An aspartate on a loop of the target, a KTSC domain-containing protein from Sphingobacteriales, sits where the heavy and light chains of an antibody Fv meet. All structures and binding effects described here are computed, and none was measured in the laboratory.

Target sequence: MPSAVIKSYRYDGDTQIFEVVYHSGKVYHYLNVPESEYRLFKATMVKGIWFNRHIKNKYAFKEVTPGLNQTDLFTT

Starting antibody: VH: QVQLVQSGAEVKKPGASVKVSCKASGYTFTDLNMNWMRQAPGQGLEWMGWISDLNSEITYADKFQGRVTFTLDTSISTAYMELSRLRSDDTAVYYCARKRPNSPDAALAYWGQGTLVTVSS VL: DVVMTQSPLSLPVTLGQPASISCRSSQSLYNIFGITYLHWYLQKPGQSPQLLIYLVSNRASGVPDRFSGSGSGTDFTLKISRVEAEDVGVYYCMQRLGITYTFGQGTKLEIK

Here is the predicted structure of the unmutated complex.
């Protein structure tokens, strides 16, 4: 059963922060995700399943709440 | 040891374009951002933007949006910055810089030697 | 955009004396993980900038322990406990709150 469908994602190699946006509108930031881990995520054809298995429960994360500072790492 | 080696100095007339190269060596070109800065004579550092070699994602500083283009040639570990419609106040030393591999600090630890671009009539 | 303001802009110092450089941001640099991407660079005469301090207070490799960084939120300080001749140059703070970087105006340190 799919639990949540990823709408979009972004990765910043300078901070190693991985952003995931779900179709629900929820946004999560994952901390210290190595470039190699992101590369494997990018290459998979089953991104939601791969993400849940390899990233979701392995790296520290926070939900980004819409507002002034909640998306600072991916806004200008 | 990581090195960033930039192309040589250039002299341009107003209205022309310049393309500065930045070649990385000492490490395999990796999924990192290449940042571009400039420094006018006697002035401070100004960030121009970055390009990610991961997805070719680009962020331009607002001041340069529409005039600057970043590109990559990953086969030769080289990043390029092209600035068009040059003006005399674009005279500056242009730098590329990047962080250490596997470090999540966004601290620009490696800098190119700089490329002087002189724009004069 | 985040504006970084350094003071002083010119800092003449007697050899062996302490020096202090202030950097203030127009908004808090605190992110949701409690990480502050605030770095200090030294540009010696005729050279490219070199990383001095990263993440507020961590010395880069090879940087003498007479250099220290501190601060939080909007106010940051670089200190040199005893200035040496090799410390001459322009010091820059730099921030990355979002995906953009901003430098302070620079502080020129000179031996008087």
């Amino acid at each position: 059963m799919p639990s949540a469908v990823i709408k979009s994602y972004r990765y910043d190699g300078d901070t190693q922060i991985f952003e995931v946006v779900y179709h629900s509108g929820k946004v999560y930031h994952y901390l210290n995700v190595p470039e190699s881990e992101y590369r494997l995520f990018k290459a998979t054809m089953v991104k939601g399943i791969w993400f849940n298995r390899h990233i979701k429960n392995k790296y520290a994360f926070k939900e980004v709440t819409p507002g002034l500072n909640q998306t600072d790492l991916f806004t200008t | 040891q990581v090195q960033l080696v930039q192309s040589g100095a250039e002299v341009k007339k107003p209205g022309a374009s310049v393309k500065v190269s930045c070649k990385a060596s000492g490490y395999t070109f990796t999924d990192l951002n290449m940042n571009w800065m400039r420094q006018a004579p006697g002035q401070g550092l100004e960030w121009m933007g970055w390009i990610s070699d991961l997805n070719s994602e680009i962020t331009y500083a607002d001041k340069f949006q529409g005039r600057v283009t970043f590109t990559l040639d990953t086969s030769i570990s080289t990043a390029y910055m092209e600035l068009s419609r040059l003006r005399s106040d674009d005279t500056a030393v242009y730098y590329c810089a990047r962080k250490r591999p596997n470090s999540p600090d966004a601290a620009l630890a490696y800098w190119g030697q700089g490329t002087l671009v002189t724009v004069s009539s | 955009d985040v504006v970084m303001t350094q003071s002083p802009l010119s800092l003449p110092v007697t050899l062996g004396q302490p020096a202090s450089i202030s950097c203030r941001s127009s908004q808090s640099l605190y992110n949701i993980f409690g990480i502050t991407y605030l770095h200090w660079y030294l540009q010696k005469p005729g050279q490219s900038p070199q990383l001095l301090i990263y993440l507020v207070s961590n010395r880069a490799s090879g940087v003498p322990d007479r250099f220290s960084g501190s601060g939080s939120g909007t106010d940051f300080t670089l200190k040199i406990s005893r200035v040496e001749a090799e410390d001459v140059g322009v010091y820059y703070c730099m921030q990355r709150l979002g995906i953009t970087y901003t430098f302070g105006q620079g502080t020129k340190l000179e031996i008087k």

Numbering is sequential along each chain, and that aspartate is target Asp14. Each round edits the reference, the best design so far.

What follows from light p.Tyr37Trp and p.Arg96Asn, where the tyrosine rests against target Thr15 and Leu73 and the arginine forms a salt bridge with target Asp12? The variant is predicted to bind far more weakly and cannot be placed reliably. Lost charge pairing or a bulkier ring could be responsible.

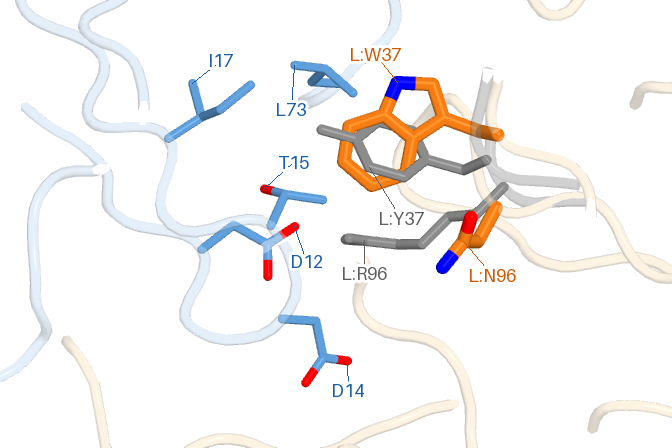
Light p.Tyr37Trp and p.Arg96Asn are overlaid on the reference pose near target Asp12, Thr15 and Leu73, with old side chains gray, new ones orange and target residues blue. These views use one predicted model apiece and draw its polar contacts as dashes; the text follows the consensus of the predictions, so the two can differ.

Heavy Ser56 has no steady partner, and heavy Asp105 only grazes target Asp14, so what do p.Ser56Asp and p.Asp105Thr do? The modelled interaction gets stronger, and both edits enter the reference. Neither adds a contact, although heavy Leu54 now reaches target Arg39. Removing a negative charge near target Asp14 may help, but the edits are not tested separately.

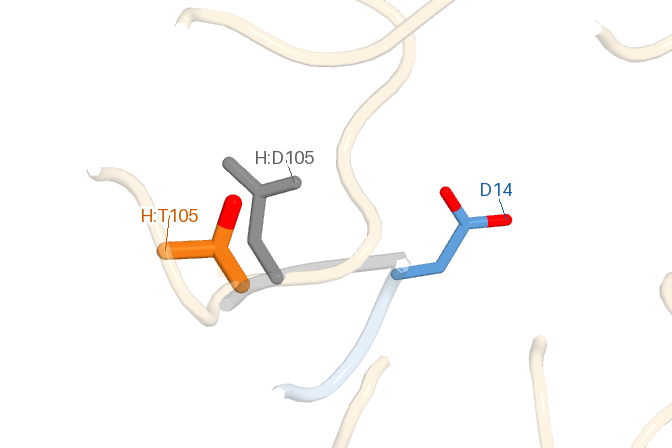
Heavy p.Asp105Thr is shown beside target Asp14.

How does the design respond to heavy p.Asn33Asp, at a hydrogen-bond partner of target Asp12 and Asp14, with light p.Gly98Asp, at a residue skimming target Asp72 and Leu73? It is predicted to bind more weakly. Light Asp98 meets target Thr71, while heavy Asp33 lies close to target Asp14, which loses its hydrogen bond to heavy Asn35. Repulsion between carboxylates is a plausible contributor.

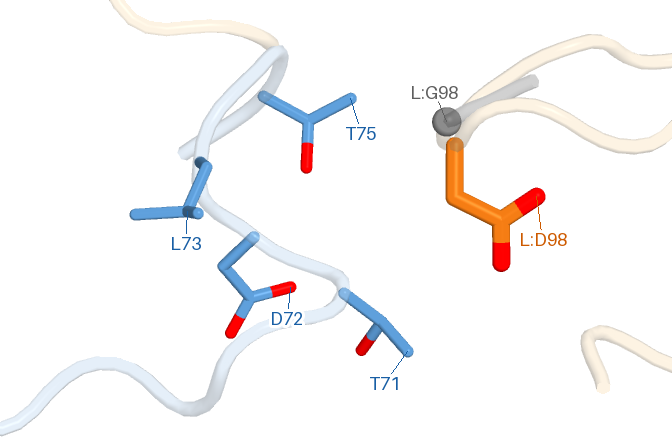
Light p.Gly98Asp appears with target Thr71, Asp72 and Leu73.

What happens when heavy p.Pro104Met replaces the CDR-H3 proline lying against target Gln16 and Asn32? The modelled interaction gets much weaker, and no dependable pose emerges. Proline's rigid ring may hold the loop in a shape that flexible methionine cannot maintain.

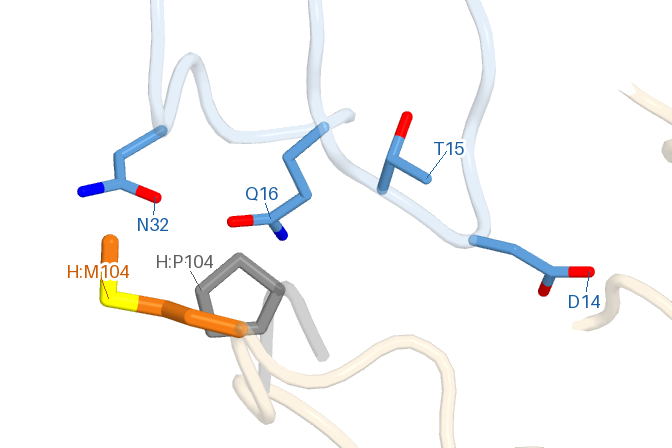
Heavy p.Pro104Met is overlaid on the reference pose near target Gln16 and Asn32.

Light Arg96 pairs with target Asp12 and touches Thr15, so what does p.Arg96Pro do alone? Predicted binding is far weaker, with the arrangement of the complex uncertain. Proline removes the positive charge and may also distort CDR-L3.

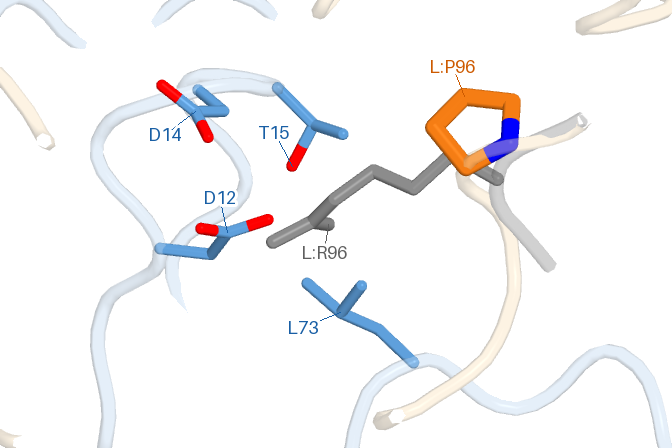
Light p.Arg96Pro is drawn on the reference pose beside target Asp12, Asp14 and Thr15.

What of heavy p.Lys99Glu, at a lysine that lies along target Gly13 and Asp14 and forms a salt bridge with Glu35? This variant is predicted to bind much more weakly. Its contacts cannot be assigned, but a new carboxylate would probably repel both target acids.

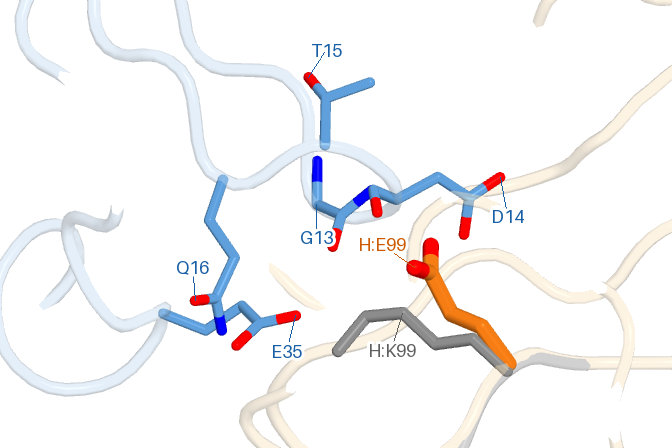
Heavy p.Lys99Glu is overlaid on the reference pose near target Gly13, Asp14 and Glu35.

How does neutral heavy p.Lys99Leu fare alongside heavy p.Asn55Arg, which replaces a hydrogen-bond partner of target Tyr38? The modelled interaction gets weaker, and the pose is unreliable. Leucine cannot pair with target Glu35, which fits a need for positive charge here, though the arginine may share the blame.

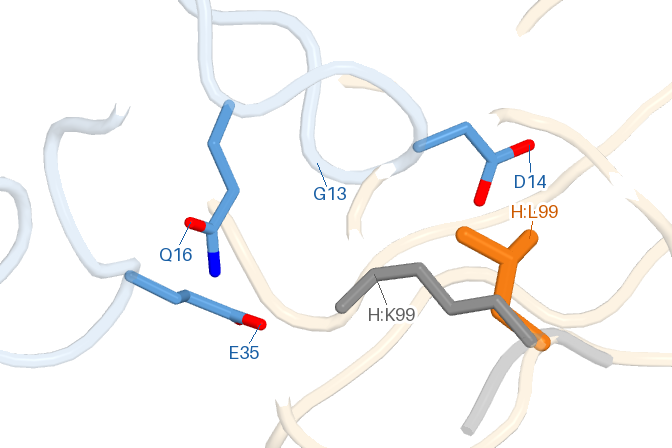
Heavy p.Lys99Leu is shown with target Asp14 and Glu35.

What does heavy p.Asn33Phe do where asparagine hydrogen-bonds to target Asp12 and Asp14? The result is far weaker predicted binding, without a trustworthy pose. The large ring cannot donate those bonds and likely crowds the target loop.

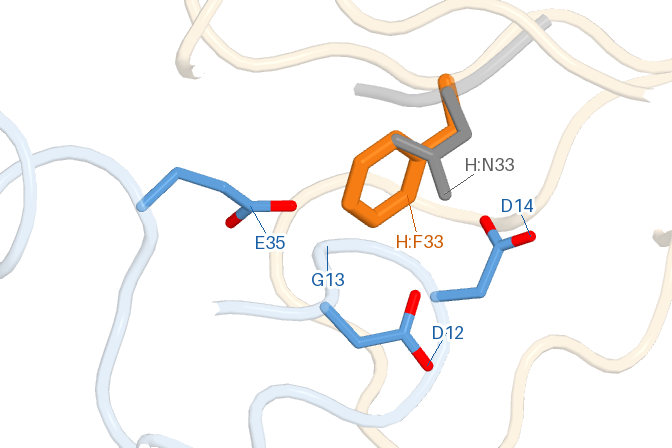
Heavy p.Asn33Phe is drawn on the reference pose beside target Asp12, Gly13 and Asp14.

Light Ile32 touches target His29 and bonds through its backbone to target Lys62, so what comes of p.Ile32Tyr? Predicted binding is about the same, and the reference stays. Tyrosine keeps those contacts, hydrogen-bonds to His29 and reaches target Val64 and Leu73, while heavy Leu54 loses target Arg39. The contacts do not clearly explain why the additions bring no gain.

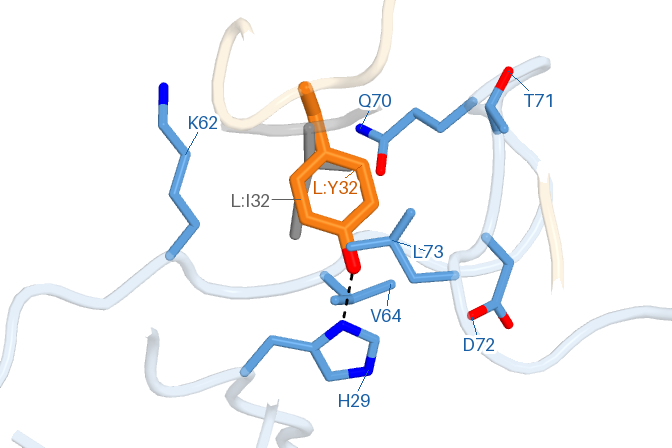
Light p.Ile32Tyr appears among target His29, Lys62, Val64 and Leu73.

What if heavy p.Lys99Phe and light p.Arg96Lys replace the partners of target Glu35 and Asp12 in one round? The modelled interaction gets far weaker, leaving the pose in doubt. Phenylalanine has no charge, and lysine lacks arginine's broad hydrogen-bonding tip, so either edit could contribute.

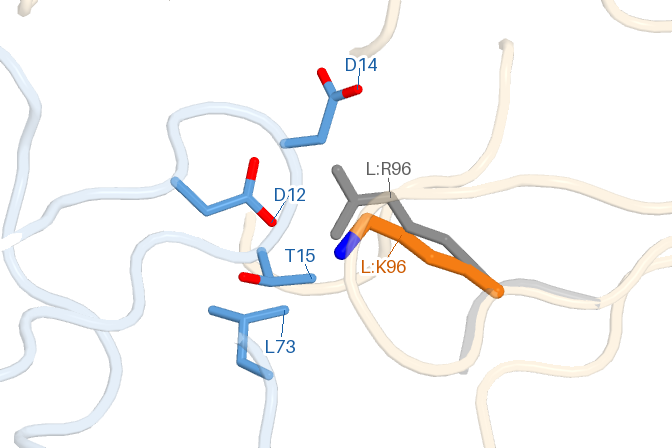
Light p.Arg96Lys is overlaid on the reference pose near target Asp12 and Asp14.

What does a hydroxyl change in light p.Phe33Tyr, where the ring sits against target Ile17, His29, Leu31, Phe61 and Lys62? The variant is predicted to bind far more tightly and becomes the reference. The ring keeps the first three neighbours, trades the others for target Asp72 and Leu73, and hydrogen-bonds to His29 and the Leu73 backbone. Light Ile32 switches its backbone bond from target Lys62 to Thr71, and light Arg96 gains a salt bridge with target Asp14. The hydroxyl may anchor the target's C-terminal loop against CDR-L1.

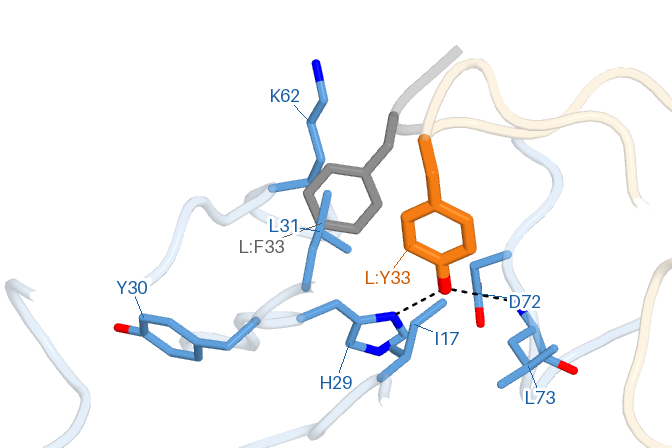
Light p.Phe33Tyr is shown with target Ile17, His29, Leu31 and Leu73.

What happens when light p.Tyr33Phe removes that hydroxyl and light p.Arg96Tyr replaces the partner of target Asp12 and Asp14? The modelled interaction gets much weaker. Light Phe33 resumes its earlier contacts, and light Tyr96 hydrogen-bonds to Asp12 but forms no salt bridge. Undoing the previous round could explain much of the loss, so the cost of Tyr96 is unclear.

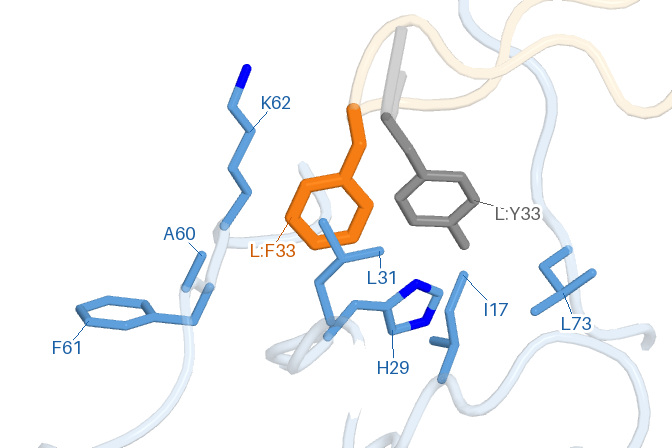
Light p.Tyr33Phe appears with target His29, Phe61, Lys62 and Leu73.

Light Tyr30 only brushes target Thr71, so how does p.Tyr30Leu fare? It is predicted to bind more weakly. Leucine makes the same marginal contact, so the interface offers no explanation, although the ring might support the shape of CDR-L1.

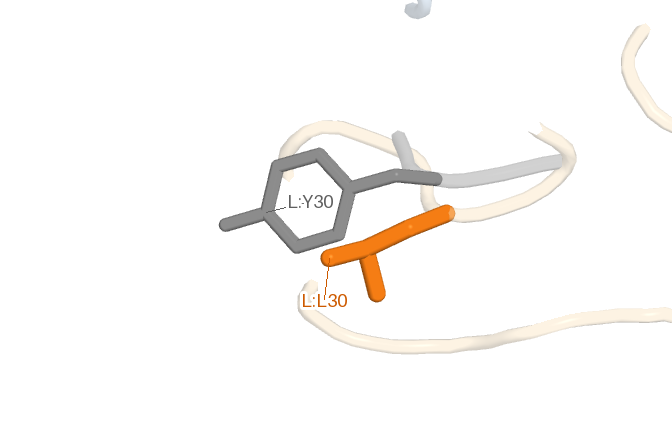
Light p.Tyr30Leu is shown with no target residue near enough to draw.

What results from heavy p.Asp31Leu, at a salt bridge with target Arg39, plus heavy p.Asp53Tyr, at a residue without a steady partner? The modelled interaction gets stronger, and the reference takes both edits. Heavy Leu31 lies against Glu35 and Arg39 on the target helix, heavy Tyr53 just reaches target Lys42, and heavy Asn55 gains contact with target Tyr11. Better packing or less negative charge near an acidic site may account for this.

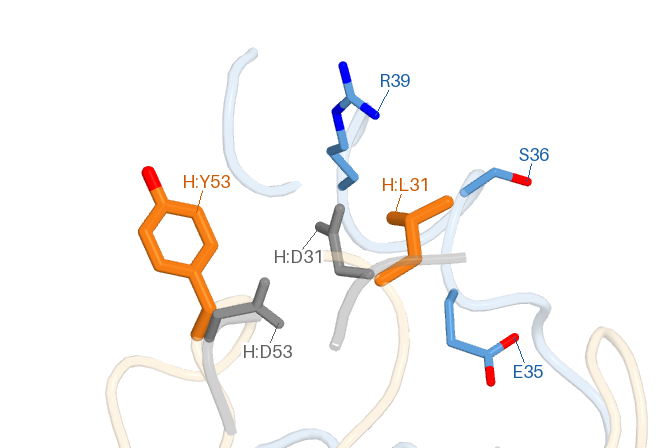
Heavy p.Asp31Leu and p.Asp53Tyr are shown with target Glu35, Ser36 and Arg39.

What does heavy p.Leu31Asp do alone, replacing the leucine beside target Glu35 and Arg39? Predicted binding is essentially unchanged, and the reference keeps leucine. Aspartate touches Glu35 and restores the salt bridge, while heavy Leu54 loses target Tyr11. Since either residue serves, the previous round's gain probably owes more to heavy Tyr53.

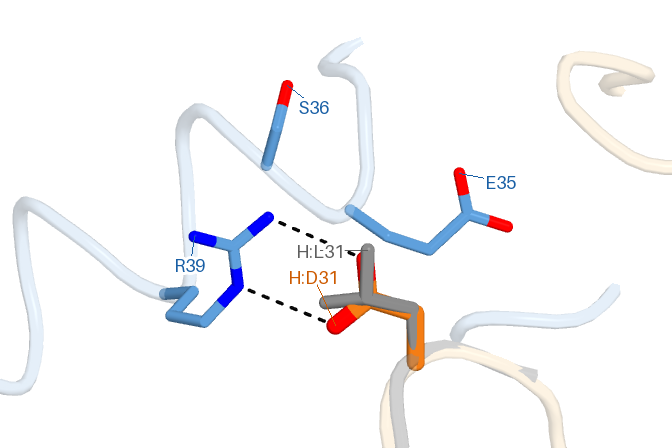
Heavy p.Leu31Asp appears beside target Glu35 and Arg39.

The best design overall carries heavy p.Asp31Leu, p.Asp53Tyr, p.Ser56Asp and p.Asp105Thr with light p.Phe33Tyr. It has a confidently modelled interface and is predicted to bind far more tightly than the start.

Final antibody: VH: QVQLVQSGAEVKKPGASVKVSCKASGYTFTLLNMNWMRQAPGQGLEWMGWISYLNDEITYADKFQGRVTFTLDTSISTAYMELSRLRSDDTAVYYCARKRPNSPTAALAYWGQGTLVTVSS VL: DVVMTQSPLSLPVTLGQPASISCRSSQSLYNIYGITYLHWYLQKPGQSPQLLIYLVSNRASGVPDRFSGSGSGTDFTLKISRVEAEDVGVYYCMQRLGITYTFGQGTKLEIK

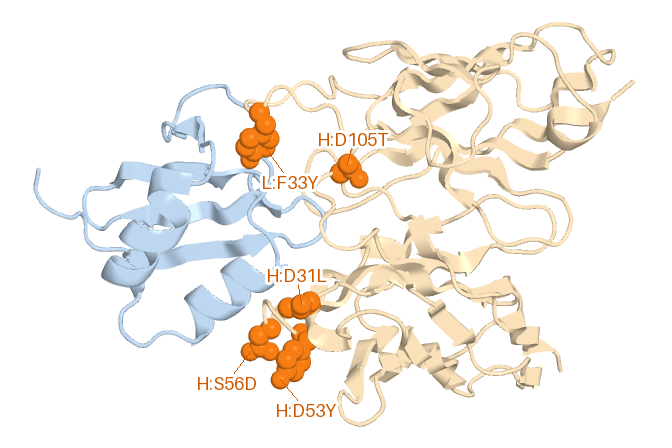
The whole complex shows the target in pale blue and the antibody in pale orange, with side chains that differ from the start as orange spheres.

The predictions favor positive charges and hydrogen-bond donors around target Asp12, Asp14 and Glu35: arginine at light 96, lysine at heavy 99 and a small neutral amide at heavy 33. Heavy Asn35, light Tyr101 and the heavy Ala106 backbone also bond to Asp14, though they are never varied. Beside target His29 and Leu73, the preference is for tyrosine at light 33, a ring that both packs and hydrogen-bonds. Along the target helix, heavy Leu54 supplies nonpolar contact, and heavy 31 accepts leucine or aspartate. The models also favor keeping heavy Pro104, light Tyr30 and probably heavy Tyr53, and avoiding acids or bulky nonpolar groups in place of the polar residues that surround the target's acidic loop.